Designing a minibinder against general stress protein 26

The target is general stress protein 26 from Rhodobacterales: MNETDIATFWDRLTNIGAGLLGTDNGAARMVPMSHQLLEGDPTIWFITARDTDLAEAVEHGVQPASFVVAEGGKGLYAIIRGALAQNKDPALRDALWSTVADSWFKRGKSDPDVGILGLVPDSAEVWLTPTSGLSFAFNVVRAKVTGEQPDIGSHGTLTQADLVRRRAAA

The starting design is a 75-residue minibinder: SDAAARIIAEFRRAYRTNGPEQRDGLIHLLAQALLDANGLKPSKRLPFIDGRVFFEEDDPDFERAYAAMKRELEQ

Co-folded model of the target and the binder:
């Protein structure tokens, strides 16, 4: 994939609200997680609670993990693999903090139950499709039977080197 | 179609292996994606934290999308 496709990937990922996050060894099963991106930062960030499977899985070190996004209406399907780790930097927590996180954590951003996870991507398989694509529900049904919905657009693999060049996007 | 098959398998596996709150969150995520893909009125949504979403949307289009995605994932 070229430099324009890399920029498009990050732009579309910024406009997507959530995907599935889990560890590759299955210690934390894939669950819906809203991600956040910081300008010029290729790490994919997540706010979590301390006593979750994801937080526990990375408690003692970095874990191979995957983040899967499927937003045909926004023209992106992706399987992003990388290294998932907790981050304890208060400046990062403050930068990621949001009004919704206030609703989740009654004691605010200093709540000891707040955890921050970062997925440092090392590869991504990416499909950039027209934003007028068919609904994901129809693809679920058809993929079981026919697979008649061809992907029109760009498909490829982004390497770690491709992904860390994010500073031009966002 | 290849992207659809691979990603659908991940969503179905996540549905089968998780508990009720994560299943509800997964259905909610797919229902929002279905509305977006059909150009319908976007539902107001809260971020997902740990597989959960805490805000219920009172929108007939969302309710139909939710029911459709629940049926598909339960097959």
């Amino acid at each position: 994939m070229n430099e324009t496709d890399i920029a498009t990937f990050w732009d579309r990922l910024t406009n997507i609200g959530a995907g599935l996050l889990g560890t590759d060894n299955g210690a934390a099963r894939m669950v819906p997680m809203s991600h956040q991106l910081l300008e010029g930062d290729p790490t994919i960030w997540f706010i979590t609670a301390r006593d979750t499977d994801l937080a526990e899985a990375v408690e003692h070190g970095v874990q191979p993990a995957s983040f899967v996004v499927a937003e045909g209406g926004k023209g992106l399907y992706a399987i992003i693999r990388g290294a998932l780790a907790q981050n304890k930097d208060p400046a990062l927590r403050d930068a990621l903090w949001s009004t919704v996180a206030d609703s989740w954590f009654k004691r605010g951003k200093s709540d000891p139950d707040v955890g921050i996870l970062g997925l440092v991507p090392d590869s991504a398989e990416v499909w950039l499709t027209p934003t007028s694509g068919l609904s994901f529900a129809f693809n679920v049904v058809r993929a079981k039977v026919t697979g008649e919905q061809p992907d029109i657009g760009s498909h490829g693999t982004l390497t770690q080197a491709d992904l860390v060049r994010r500073r031009a996007a966002a | 179609s290849d992207a659809a098959a691979r990603i659908i398998a991940e969503f179905r596996r996540a549905y089968r292996t998780n508990g009720p709150e994560q299943r509800d969150g997964l259905i909610h995520l797919l229902a929002q994606a279905l509305l977006d893909a059909n150009g319908l009125k976007p539902s107001k949504r809260l971020p997902f934290i740990d597989g959960r979403v805490f805000f219920e949307e009172d929108d007939p289009d969302f309710e139909r999308a939710y029911a459709a995605m629940k049926r598909e994932l339960e097959q």

All structures and binding outcomes here are computed predictions, with no measurements behind them.

Round 1 makes three swaps in the binder: A3E, L30F and G51F. A3 rests on target W127, L30 meets target F136, and G51 shares a backbone hydrogen bond with target P32. The predicted effect on binding is strongly unfavorable. No reliable complex emerges. A ring replacing glycine may disturb the backbone pairing, but no swap can be blamed alone.

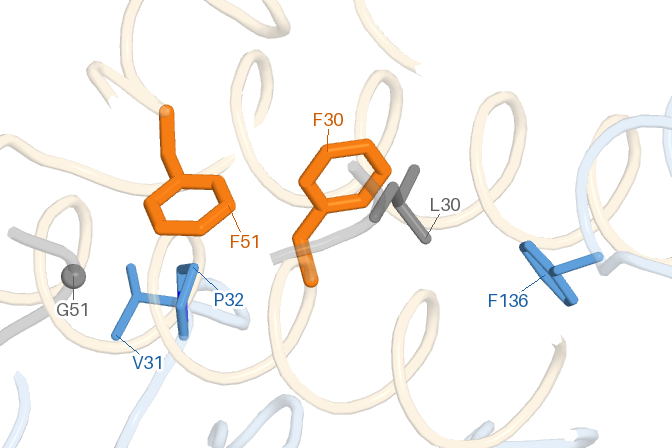
G51F and L30F overlaid on the earlier pose near target V31, P32 and F136, with old side chains gray, new ones orange and target residues blue. These views use one predicted model apiece and draw its polar contacts as dashes; the text counts only contacts that most of the models share.

Round 2 combines A14L, F48Y and G51Q. A14 touches target M30, F48 lies against target A18, P32 and M33, and the backbones of F48 and G51 pair with target S34 and P32, respectively. After these swaps, predicted affinity is much lower. The binder has no dependable placement, perhaps because these closely fitted positions cannot take larger side chains.

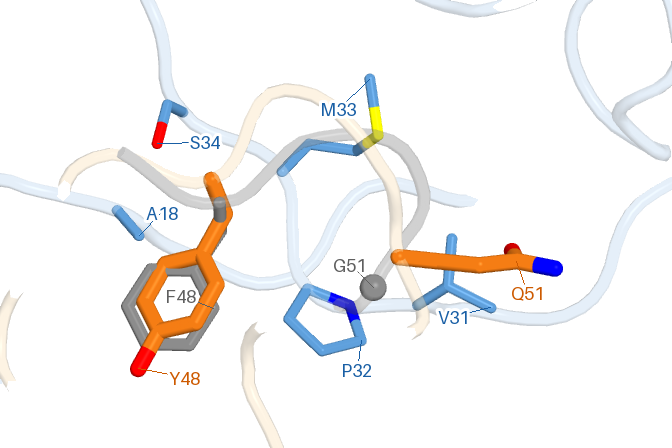
F48Y and G51Q beside target A18, P32, M33 and S34.

Round 3 tries R52E in the binder's second strand, where arginine lies against target W104. Adding it should make binding weaker. Glutamate still touches the tryptophan, but binder D50 loses its hydrogen bond and packing with target T48. A positive side chain probably suits the aromatic ring better, and a second acid near D50 may unsettle that loop.

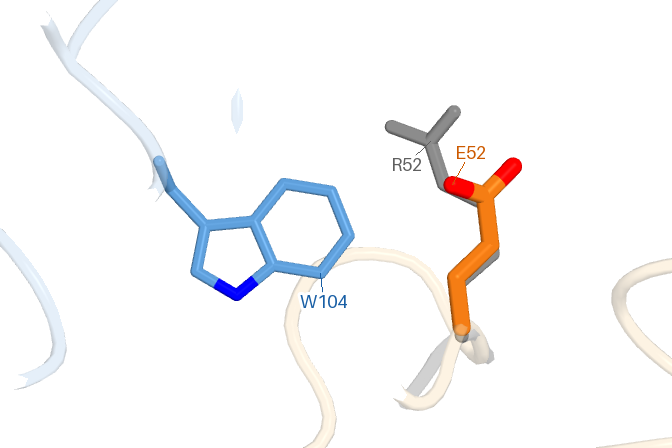
R52E next to target W104.

Round 4 tests A14L alone, at the first-helix alanine touching target M30. Swap it in and the design is predicted to be a far weaker binder. The complex cannot be modelled with confidence, suggesting too little room for leucine. This swap could by itself account for round 2.

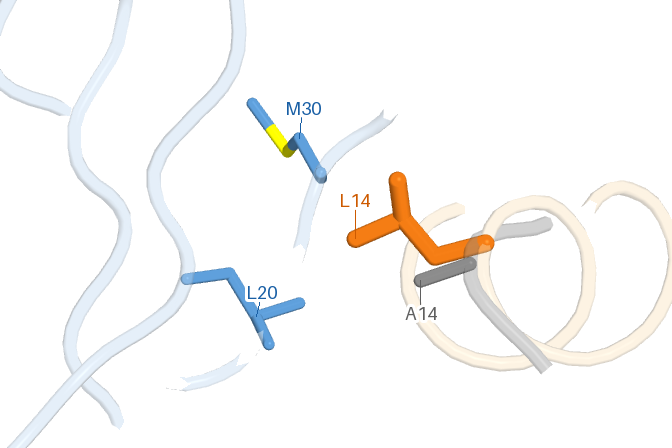
A14L overlaid on the earlier pose near target L20 and M30.

Round 5 makes F54G, removing a second-strand ring that contacts target W104. For this variant, computed affinity stays about level, and the starting sequence remains the working design. Glycine hardly reaches the tryptophan, while binder I49 gains contacts with target I47 and T48, which may offset the loss.

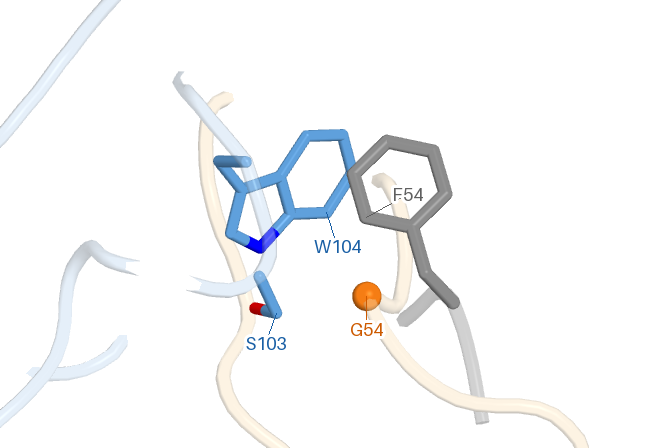
F54G beside target S103 and W104.

Round 6 pairs D50Q with R52L. The loop residue D50 hydrogen-bonds to target T48 and the backbone of target A49, while R52 leans on target W104. Judged against the working design, the pair confers greatly diminished predicted binding. No trustworthy pose results, possibly because the loop depends on aspartate's short reach and hydrogen bonds, though losing arginine may also matter.

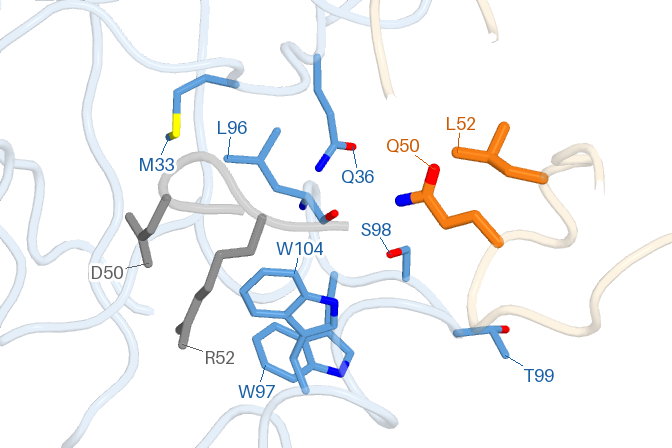
D50Q and R52L overlaid on the earlier pose near target M33, Q36 and W104.

Round 7 tries F48M and D50L. F48 covers target A18, P32 and M33, and D50 nestles against target T48 and T52. The computed effect on binding is very unfavorable. The binder's position is unresolved. Leucine cannot make aspartate's side-chain hydrogen bonds and methionine lacks the flat ring, so either could be responsible.

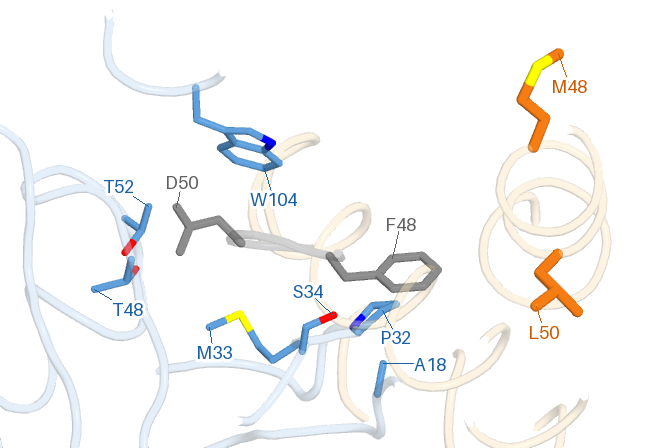
D50L and F48M overlaid on the earlier pose near target A18, P32, M33, T48 and T52.

Round 8 makes A3P at the start of the first helix, where alanine touches target W127. After the swap, predicted affinity is about the same, and it is not kept. Proline holds that contact and adds target I152. It is probably tolerated because a helix's first turn does not need the backbone NH that proline lacks.

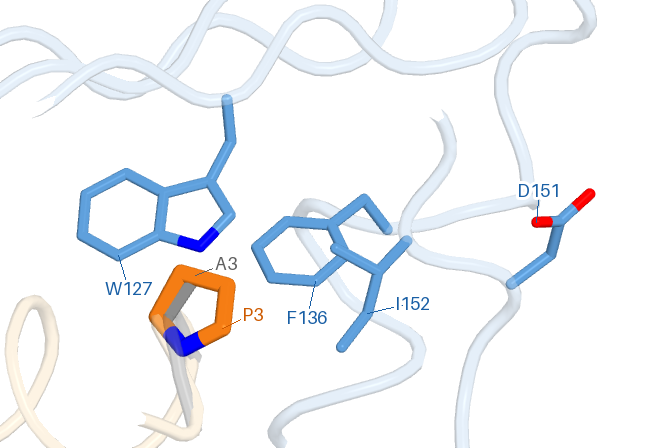
A3P near target W127 and I152.

Round 9 combines N18H and I49V. The loop residue N18 touches target R29 and hydrogen-bonds to the backbone of target M30, while I49 in the first strand meets target W104. Adding both should make binding much weaker. No convincing complex forms. Histidine may miss the hydrogen bond, or the shorter valine may leave a gap.

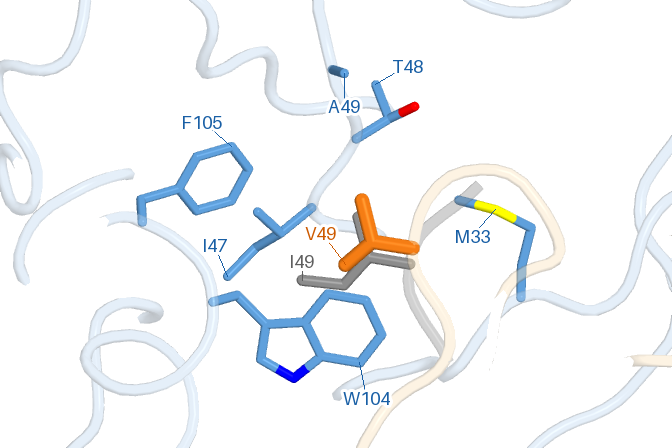
I49V among target M33, I47, T48 and W104.

Round 10 tries A37E in the second helix, where alanine touches target S135. Swap it in and the binder ends up far stronger in prediction, making this the working design. Glutamate reaches target G133 and L134 and hydrogen-bonds to the latter's backbone, while binder I8 and R12 gain contact with target F138. The carboxylate likely steadies this target loop as a methyl group cannot.

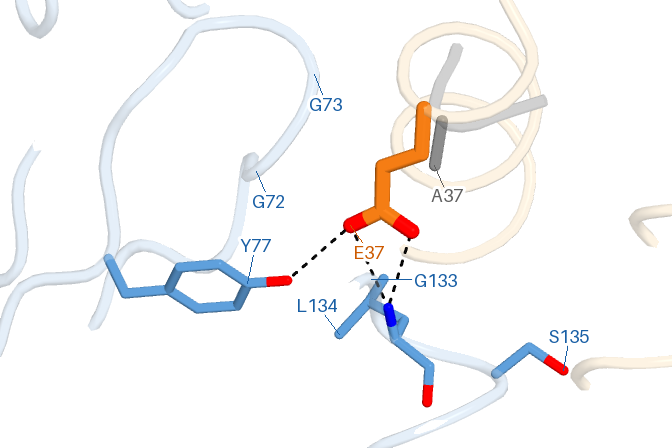
A37E with target G72, G73, Y77, G133, L134 and S135.

Round 11 makes I7Y and I8V in the first helix. I7 sits among target V68, Y77, I79 and W127, and I8 against target A137, F138 and V141. For this variant, predicted affinity falls sharply relative to the working design. Y7 keeps target V68 but otherwise shifts to target A70 and F136, while V8 meets target F136 and V140. Tyrosine may be too bulky for the hollow isoleucine filled, although its effect is not isolated.

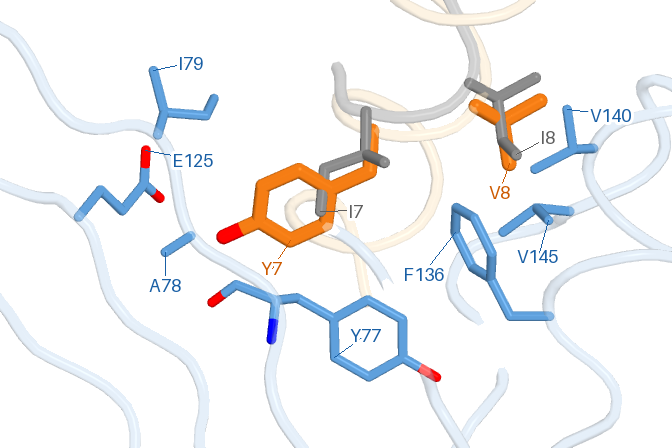
I7Y and I8V near target Y77, I79, F136 and V140.

Round 12 pairs R12T with L34Y. R12 contacts target F138 and sits near the similarly charged target R142, while L34 only grazes target L134 and S135. Judged against the working design, the pair confers diminished predicted binding. Y34 reaches target A137 and T12 just brushes target V140, but binder positions 8 and 12 both lose target F138. That lost packing may outweigh any relief of charge repulsion.

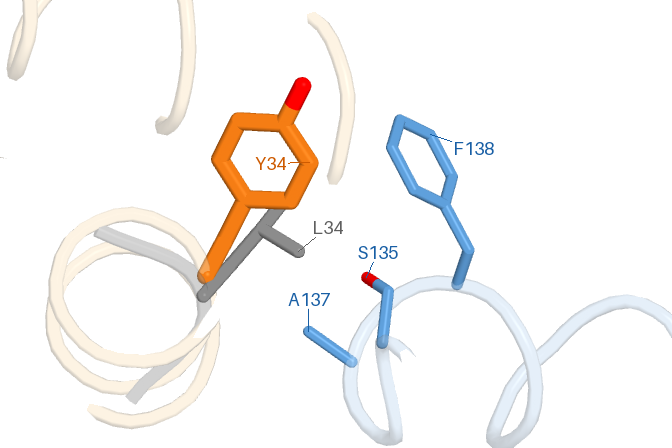
L34Y beside target S135, A137 and F138.

Round 13 tries Q22N and D50E. Q22 in the second helix touches target V31, and D50 now rests on target T52. The predicted effect on binding is heavily unfavorable. Both contacts persist, but E50 lies close to target D53, and binder I8, R12 and E72 lose target F138. Repulsion between the acids is a plausible contributor.

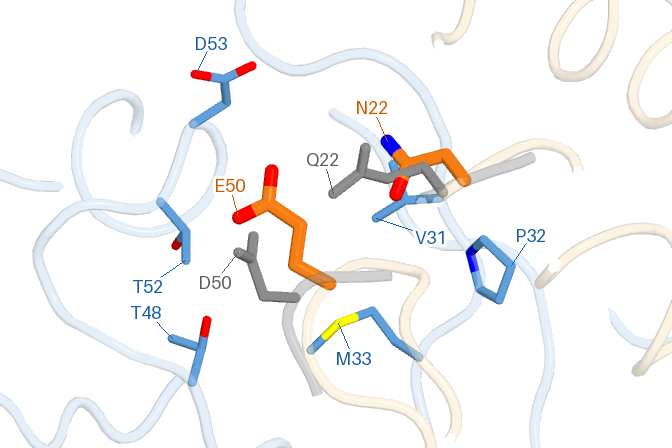
D50E and Q22N near target V31, T52 and D53.

Round 14 combines A3P, D36H and P47G. A3 touches target W127, D36 contacts target K74 close to the acidic target E71, and P47 skims target S34 and W104. After these swaps, predicted affinity is higher, and all three join the working design. H36 hydrogen-bonds to target E71, P3 adds target I152, and G47 makes little contact. Trading repulsion for a hydrogen bond is a likely explanation, though D36H is never tested alone.

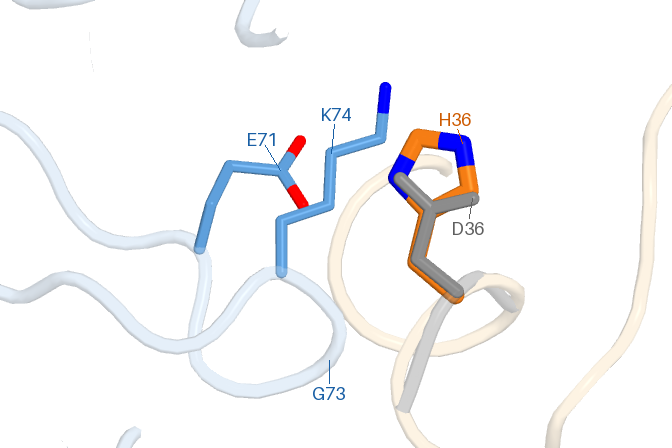
D36H beside target E71, G73 and K74.

Round 15 makes A14T, L29M and A33Y. A14 meets target M30, L29 covers target A18 and G19, and A33 scarcely reaches target A70 and E71. Adding them should leave binding about the same, and none is carried forward. T14 moves to target L20, M29 adds target P32, and Y33 lies against target A70, E71 and F136. These gains may be cancelled as binder L26 loses target L20 and binder E37 loses target G72 and G73.

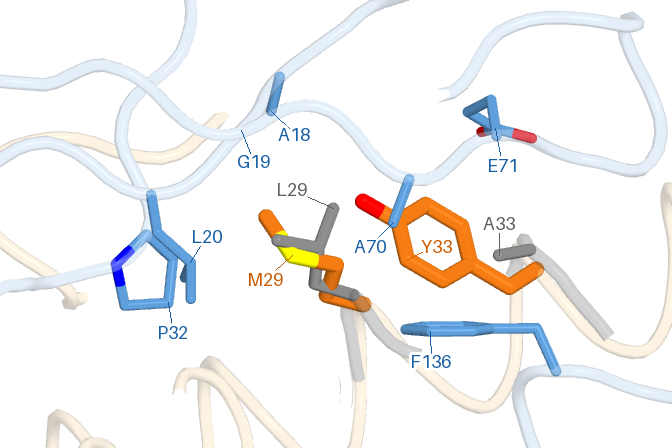
L29M and A33Y near target A18, G19, P32, A70, E71 and F136.

Round 16 tries E37D and D50F. E37 now hydrogen-bonds to target Y77, S135 and the F136 backbone, and D50 to target T48 and the A49 backbone. Swap both in and the binder is expected to end up far weaker. No reliable pose is found. Aspartate may be too short for glutamate's partners, and phenylalanine offers no side-chain hydrogen bonds.

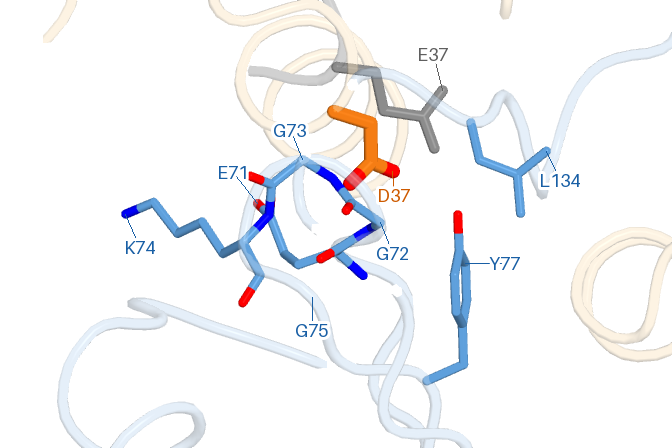
E37D overlaid on the earlier pose near target G72, G73, Y77 and L134.

Round 17 pairs G47F with F55P. G47 in the first strand lightly touches target S34 and V100, while the loop residue F55 rests on target T99 and V100. For this variant, predicted affinity rises, and both swaps are kept. F47 settles against target S34 and V100, and P55 has no lasting contact. A ring may cover this patch better from the paired strand than from the loop, but the two contributions cannot be separated.

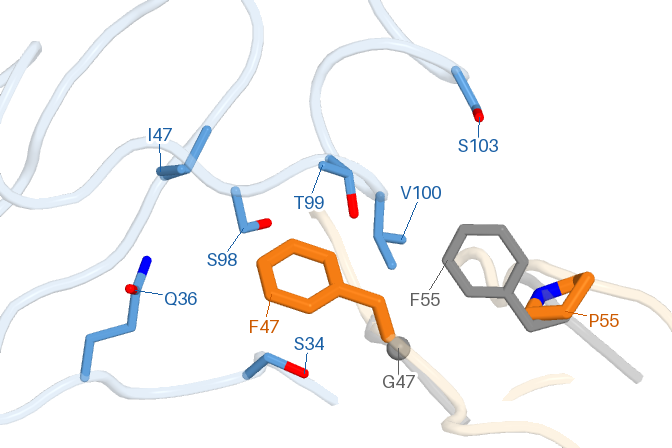
G47F and F55P near target S34, T99 and V100.

The best design overall carries A3P, D36H, A37E, P47F and F55P, and is predicted to bind far better than the start, in a confidently modelled complex: SDPAARIIAEFRRAYRTNGPEQRDGLIHLLAQALLHENGLKPSKRLFFIDGRVFPEEDDPDFERAYAAMKRELEQ

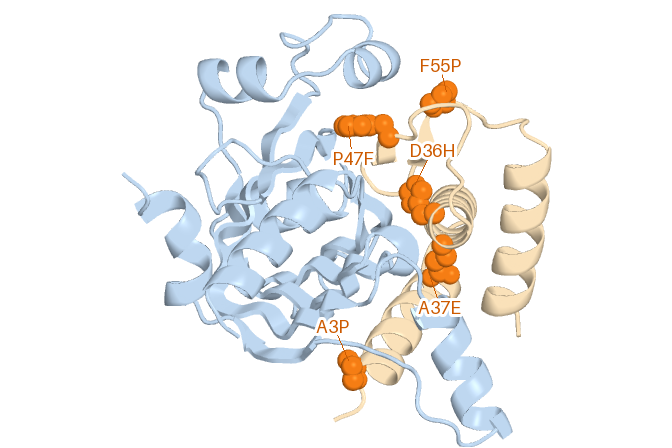
The final complex, with the target pale blue, the binder pale orange and side chains that differ from the start as orange spheres.

The predictions favor a binder whose helices lay hydrophobic I7, F11, L26 and L29 across the target surface around A18, L20, V68 and Y77, while binder F48 and G51 pair backbones with target S34 and P32. Binder I49 and R52 cover target W104, with the ring at binder position 54 apparently dispensable. The clearest gain comes from glutamate at binder position 37, long enough to hydrogen-bond with the target loop around S135. On evidence from combined swaps only, the predictions also favor histidine at binder position 36, an aromatic ring at 47 and aspartate at 50. They disfavor leucine at 14 and glutamate at 52, and every combination that replaces binder D50 or G51 fares much worse.